# Designing a minibinder for a nuclear transport factor 2 family protein

The target, a nuclear transport factor 2 family protein from Mycobacteriales: MTSISAQVHTDVAQLYSRHMRAMDEGRVTDWTADFTDSATFTTNARPDTQEGRCNIATEARDAANKLRDSGDRRRHCLTNLELCYVDGDTTRLRADSYAVVVRTPQGGPSAVEFLCTCTDYLVFEAGRWSIERRVVQRDDLPRLPTEGAI

The starting design, a 93-residue minibinder: SEEKIKKAAKNFLEALKEFKKNPKDEKKWKNLVKAIEQYAEEVGFSGEQLDALSYKVSKAYEEEKKKEKFDAEKAVEVMLEAYEEIKKVLEEQ

Backbone model:
Amino acid sequence: MTSISAQVHTDVAQLYSRHMRAMDEGRVTDWTADFTDSATFTTNARPDTQEGRCNIATEARDAANKLRDSGDRRRHCLTNLELCYVDGDTTRLRADSYAVVVRTPQGGPSAVEFLCTCTDYLVFEAGRWSIERRVVQRDDLPRLPTEGAI
Amino acid sequence: SEEKIKKAAKNFLEALKEFKKNPKDEKKWKNLVKAIEQYAEEVGFSGEQLDALSYKVSKAYEEEKKKEKFDAEKAVEVMLEAYEEIKKVLEEQ
């Protein structure tokens, strides 16, 4: 079994740092570019899996537009990143993490809006890691059925 | 490419037709927005321009929904105006 190198861990951590900052700053197209064309995004906060980069982008823009209208700030603080190769394939990773989502209304205090568990399946293509499958679960909602592998 | 642009334009026209059949159906509007964003991307809008287009279109739709008489033709008109406004800024560079 091949262990995760420090360089792979650093590359993925940097990816997530840019990825979450892009969303927090309303740069949704930059955020979307981290997904593969056929990527899927599943969450226990929605009834349907978003299939394909275009659908993921449309829903992300809708959410970002609503946040912009609210005047609130939102920060996605990703932590506890754990990586392992999928089936020993060094071009495919499973990334598990927590997302602490902090929301700050204009003129008010910062508070944790959501605590989420995140499982991403990443693929290495064209010299970079991209998100092929994302599963995000809010802790305040019923858990999704246990079916994580693809 | 020219083939992708033509396909995106056809998809937009089809989404527009479906939206006009039931303009208060938010799902039909979202499909229309997705179609214009895909068209804009194919003709060369940057990520910043796509995000700006999305926001302008979203604001226009929300304002039209608040009116006593929802005017689907006006909503589409504002969408196309937002697209043209952003396109002009691109051409001035």
């Amino acid at each position: 079994m091949t262990s995760i190198s420090a360089q792979v861990h650093t590359d993925v951590a940097q990816l997530y740092s840019r990825h979450m900052r892009a969303m927090d700053e309303g740069r949704v197209t930059d955020w979307t570019a981290d997904f593969t064309d056929s990527a899927t995004f599943t969450t226990n906060a929605r009834p349907d899996t978003q299939e394909g980069r275009c659908n993921i982008a449309t829903e992300a823009r809708d959410a970002a537009n609503k946040l912009r209208d609210s005047g609130d700030r939102r920060r996605h603080c990703l932590t506890n990143l754990e990586l392992c190769y999928v089936d020993g394939d060094t071009t495919r990773l499973r990334a598990d993490s927590y997302a602490v989502v902090v929301r700050t209304p204009q003129g008010g205090p910062s508070a944790v809006e959501f605590l989420c568990t995140c499982t991403d399946y990443l693929v290495f293509e064209a010299g970079r890691w991209s998100i092929e499958r994302r599963v995000v679960q809010r802790d305040d909602l019923p858990r999704l059925p246990t079916e994580g592998a693809i | 490419s020219e083939e992708k642009i033509k396909k995106a334009a056809k998809n937009f026209l089809e989404a527009l037709k479906e939206f006009k059949k039931n303009p208060k159906d938010e799902k039909k509007w979202k499909n229309l927005v997705k179609a214009i964003e895909q068209y804009a991307e194919e003709v060369g809008f940057s990520g910043e321009q796509l995000d700006a287009l999305s926001y302008k279109v979203s604001k226009a739709y929300e304002e039209e929904k608040k009116k006593e008489k929802f005017d689907a033709e006006k909503a589409v008109e504002v969408m196309l105006e937002a697209y043209e406004e952003i396109k002009k800024v691109l051409e001035e560079q």

The site lay mainly along a helical stretch of the target from C54 to D69, together with helical T29 and loop residues R46 and Q50. Binder helix 2 faced the earlier part of that stretch, and helix 3 faced the later part and target T29. Each round made substitutions in the template, the best design up to that point. All structures and outcomes came from calculation, not experiment.

## Salt bridges on helices 2 and 3

Round 1 made K30G in binder helix 2, where the lysine formed salt bridges with target E59 and D62. The substitution was predicted to be harmful and was dropped. The variant could not be placed reliably on the target. Lost charge pairing may have mattered, but glycine also tends to destabilize a helix.

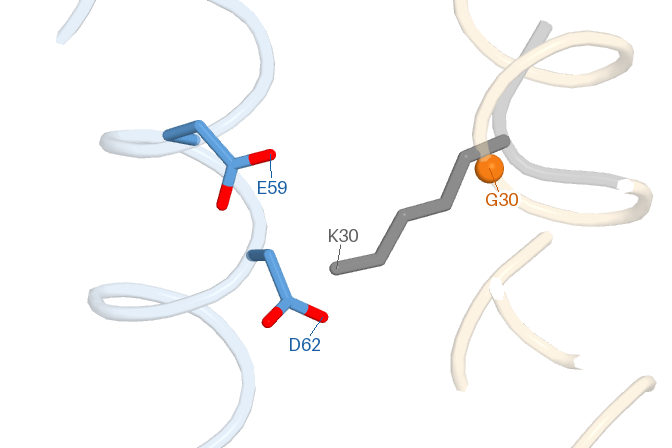
Binder K30G with target E59 and D62, showing the old side chain in gray, the new in orange and target residues in blue. In every panel, a dashed line is a polar contact in that particular model; the text goes by what most predictions agree on, which may be fewer bonds.

Round 2 tried D51A in helix 3. The aspartate formed a salt bridge with target R61 and hydrogen bonds to target T29 and the backbone of V28 and T29. Predicted affinity was far lower, and no dependable binding mode emerged. Alanine can make none of those side-chain bonds, which probably explained the loss.

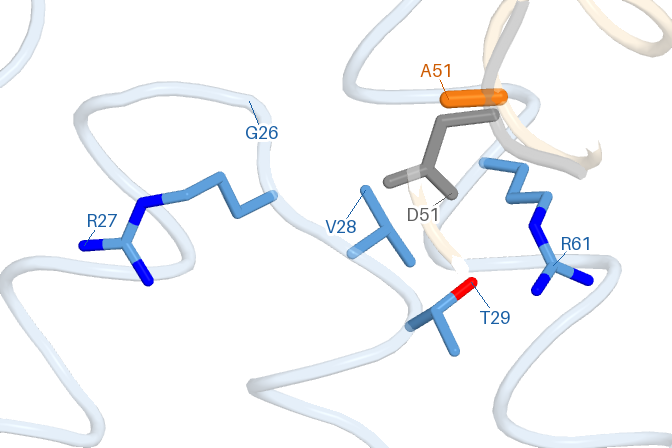
Binder D51A, overlaid on the template's pose, with target V28, T29 and R61.

Round 3 replaced the same aspartate with an aromatic residue, D51Y. The calculation strongly disfavored it and again left the placement uncertain, so D51 stayed. With both a smaller and a larger neutral residue faring badly, the position seemed to need a compact carboxylate beside target R61.

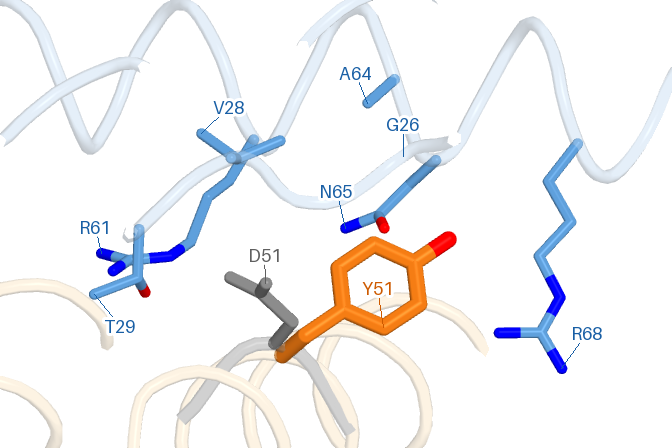
Binder D51Y, overlaid on the template's pose, with target V28, T29, R61 and N65.

## Helix 3 opposite target N65 to D69

Round 4 made Y55H, at a tyrosine that lay against target N65, R68 and D69 and hydrogen-bonded to D69. This was predicted to be helpful and entered the template. Histidine kept the hydrogen bond and the packing with N65 and R68. Elsewhere, binder E37 gained a hydrogen bond to target T58, binder K59 lost its salt bridge to target D69, and binder E62 approached the similarly charged target D62. The smaller ring may have suited this polar patch, though the mixed contact changes gave no clear explanation.

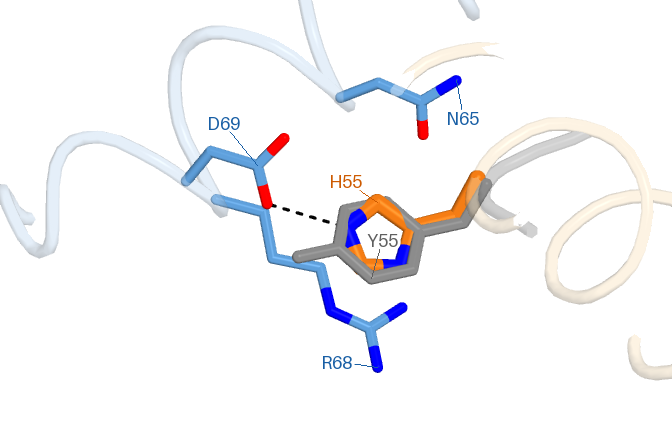
Binder Y55H with target N65, R68 and D69.

## Along helix 2

Round 5 tested Y39F, at a binder residue with no consistent target contact. The change was predicted to be harmless, but brought no gain and was not kept. Phenylalanine made no lasting contact either, suggesting that the hydroxyl mattered little.

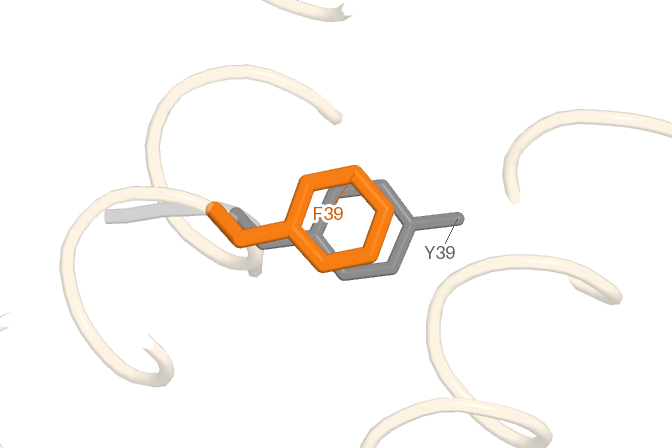
Binder Y39F, with no target residue near enough to draw.

Round 6 combined K30R, E37M and M79L. Binder K30 paired with target E59 but sat near the positive target R46. Binder E37 hydrogen-bonded to target T58 and formed a salt bridge with R61, while M79, in binder helix 4, had no regular partner on the target. The variant scored above the template and replaced it.

Binder R30 only grazed target E59, M37 rested on target T58, and L79 stayed off the interface. Binder K34 moved its hydrogen bond from target N55 to Q50, and binder E41 and L50 gained packing against target C54 and R61, respectively. This round alone could not divide the credit.

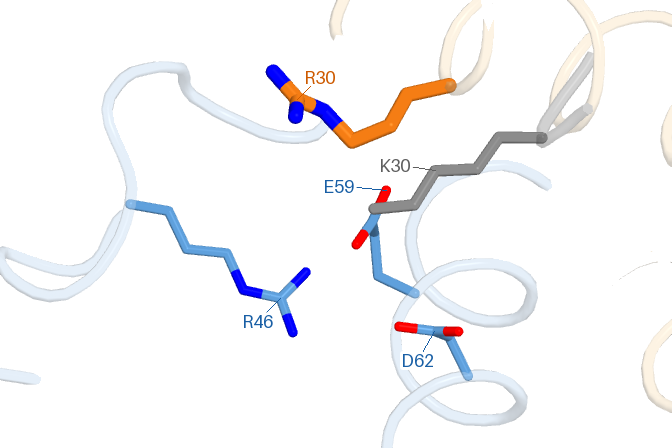
Binder K30R with target R46, E59 and D62.

Round 7 made the single reversion M37E, removing the methionine that lay on target T58. Predicted affinity was lower, so M37 was retained. Glutamate recovered its bonds to target T58 and R61, but the contacts newly made by binder K34, E41 and L50 disappeared. Methionine's flexible, nonpolar chain probably allowed a better overall fit, worth more than a local salt bridge.

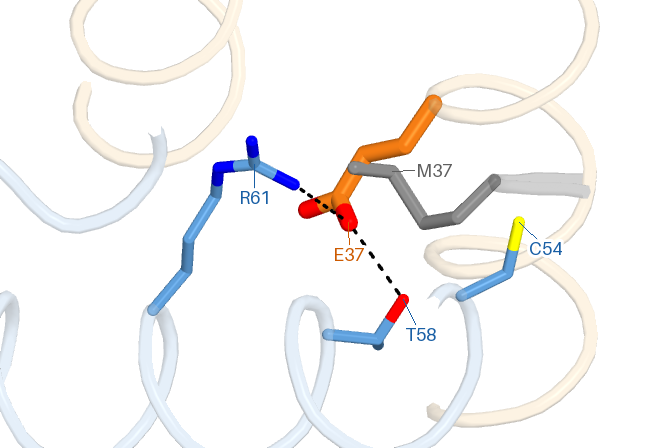
Binder M37E with target C54, T58 and R61.

## Around target C54, R61 and N65

Round 8 introduced L50W, D51E and H55E in helix 3. Binder L50 leaned on target R61, D51 paired with that arginine, and H55 touched target N65 and, in this template, hydrogen-bonded to R68. The set was expected to hurt badly and was discarded. No reliable complex was modelled. Tryptophan's bulk, a longer acid at 51, or a negative charge near target D69 could each have been responsible.

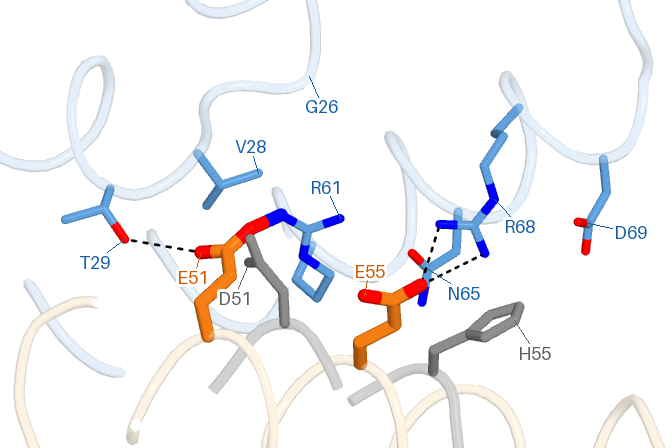
Binder H55E and D51E with target T29, R61, N65, R68 and D69.

Round 9 paired E41K with S54R. Binder E41 contacted target C54, while binder S54 sat against target R61 and hydrogen-bonded to N65. The pair scored far below the template and was set aside. The binder was modelled in a different position, with K41 bonded to the backbone of target G88, and R54 bonded to that of target T90 and lying against T91, F124 and W129. Long, positive side chains may have fitted the original site poorly, especially beside target R61.

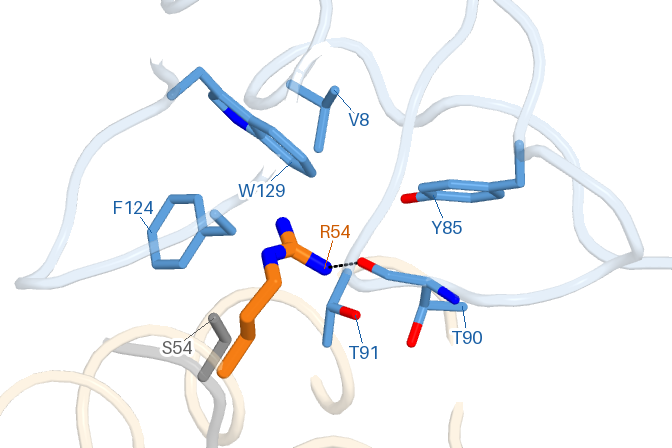
Binder S54R, with the two designs superimposed, beside target T90, T91, F124 and W129.

Round 10 shortened an acid in helix 2 with E42D, where the glutamate had no persistent target contact. The calculation favored the change, and it was carried forward. Aspartate had no such contact either, so the interface did not explain the gain.

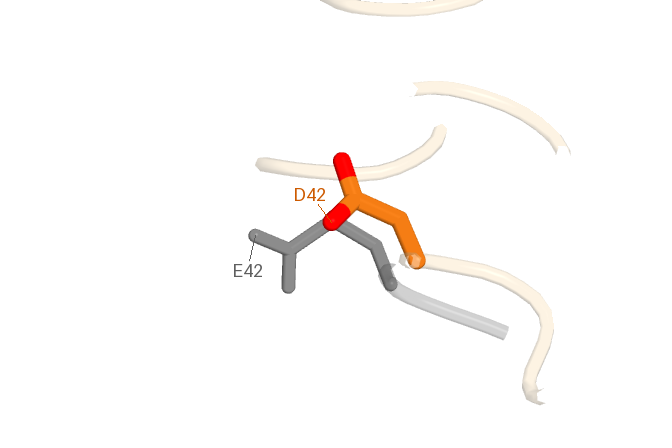
Binder E42D, with no target residue close enough to show.

Round 11 brought together V33Q, S54R and H55Q. Binder V33 brushed target T58, S54 engaged target R61 and N65, and H55 touched target N65 and hydrogen-bonded to D69. Predicted affinity fell sharply, and the template stood. The variant had no well-defined placement. Arginine crowding target R61 would fit both this result and round 9, but S54R was never tested alone.

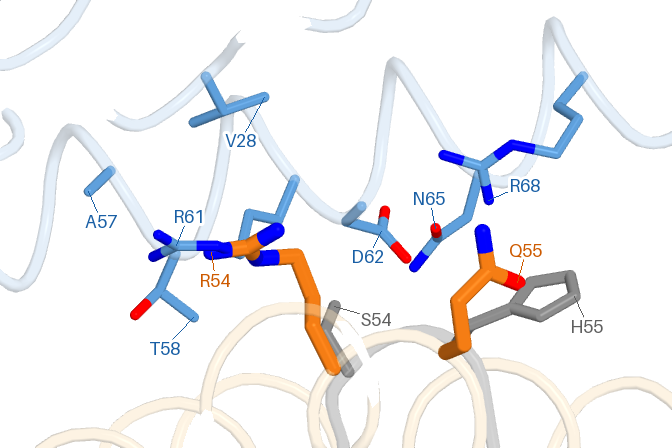
Binder S54R and H55Q, overlaid on the template's pose, with target R61, D62, N65 and R68.

## The polar flanks of the interface

Round 12 made E41K, K59H and E62Q. Binder E41 lay against target C54, K59 had a salt bridge with target D69 in this template, and E62 lightly touched target K66. The combination was predicted to be very harmful and was rejected. The calculation found no convincing arrangement of the two chains. Charge reversal at 41, shared with round 9, was one possible cause, and removal of the lysine facing target D69 was another.

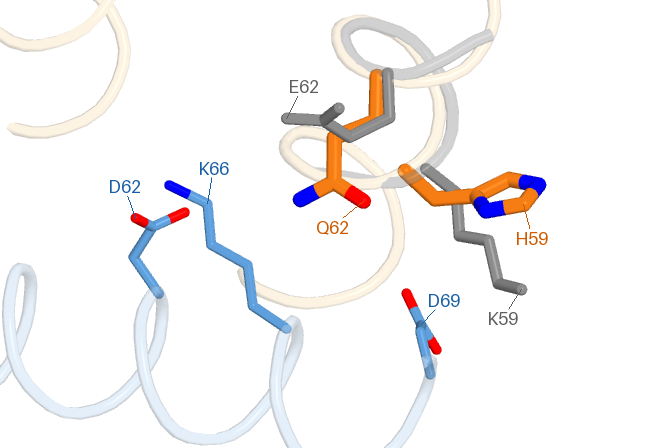
Binder E62Q and K59H, overlaid on the template's pose, with target D62, K66 and D69.

Round 13 tried K34G with S58D. Binder K34 hydrogen-bonded to target Q50, lay across T58 and formed a salt bridge with E59, while binder S58 just reached target D62 and N65. The pair was strongly disfavored and was not adopted. Glycine only skimmed target C54 and T58, and the aspartate hydrogen-bonded to target N65 but sat near the negative D62. Binder D51 gained hydrogen bonds, yet Q38, E41 and L50 lost their packing. Missing lysine contacts, a looser helix and charge repulsion may all have contributed.

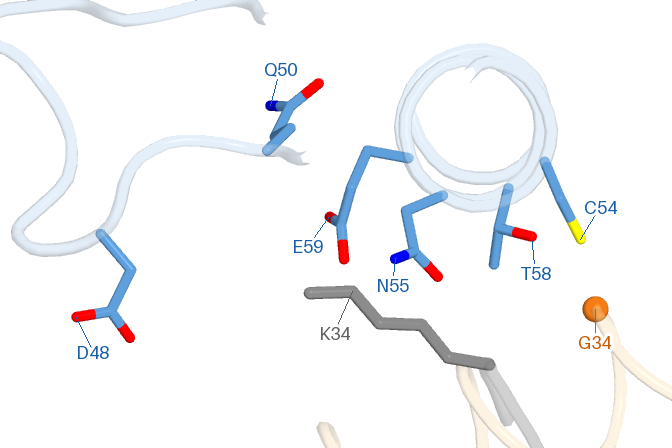
Binder K34G with target Q50, C54, T58 and E59.

Round 14 combined E41D, at the glutamate touching target C54, with V57I, at a helix 3 valine without a stable target contact. Together they were expected to help, and the variant became the template. Binder D41 still met target C54, and I57 remained out of contact. A subtle adjustment of helix packing was possible, but the contacts revealed no cause, and neither substitution was isolated.

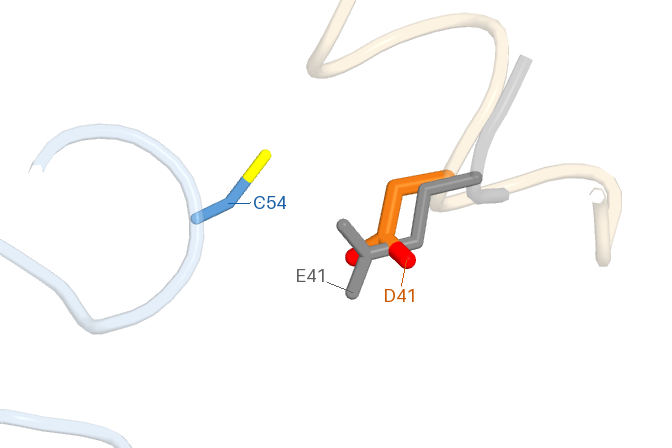
Binder E41D with target C54.

Round 15 tested K27I and R30N in helix 2. Binder K27 had no sustained target contact, and R30 sat near the like-charged target R46. The variant scored about level with the template and was not kept. Neither new residue engaged the target consistently. Positive charge at 30 therefore seemed dispensable here, suggesting that round 1 reflected glycine's flexibility or the different interface of the starting design.

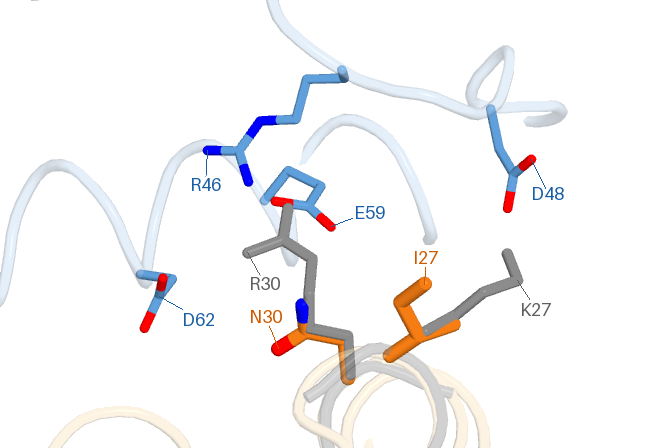
Binder R30N and K27I with target R46, D48, E59 and D62.

## The interface as a whole

The best design was the template from round 14, carrying K30R, E37M, E41D, E42D, Y55H, V57I and M79L. It scored far above the start, and its interface was predicted with confidence.

Its sequence: SEEKIKKAAKNFLEALKEFKKNPKDEKKWRNLVKAIMQYADDVGFSGEQLDALSHKISKAYEEEKKKEKFDAEKAVEVLLEAYEEIKKVLEEQ

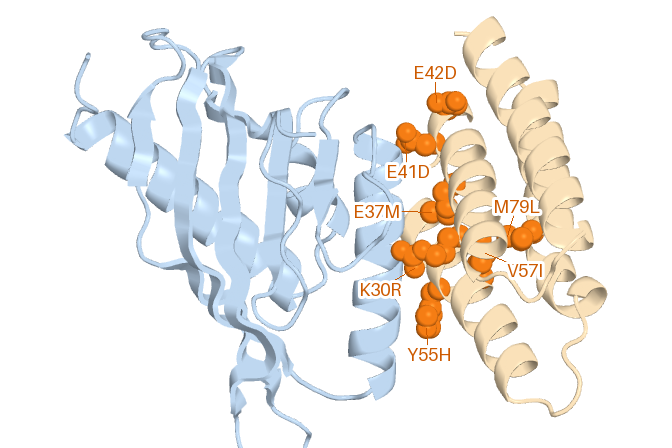
The final complex, with the target in pale blue, the binder in pale orange and side chains that differ from the start as orange spheres.

On binder helix 3, the predictions favored aspartate at 51 to pair with target R61, and histidine over tyrosine at 55 to meet target N65, R68 and D69. Leucine at 50 and small, polar serines at 54 and 58 completed that face, although none was varied alone.

On binder helix 2, they favored methionine over glutamate at 37, against target T58. The best design also kept a lysine at 34 to reach target Q50 and E59, and set binder Q38 and D41 against target C54. Aspartate was preferred at 42 for no evident reason.

The predictions argued against alanine or tyrosine at 51 and against glycine on the contact face of helix 2. Less certainly, because the evidence came from combined substitutions, they also disfavored lysine at 41, arginine at 54, and new acids facing target D62 or D69.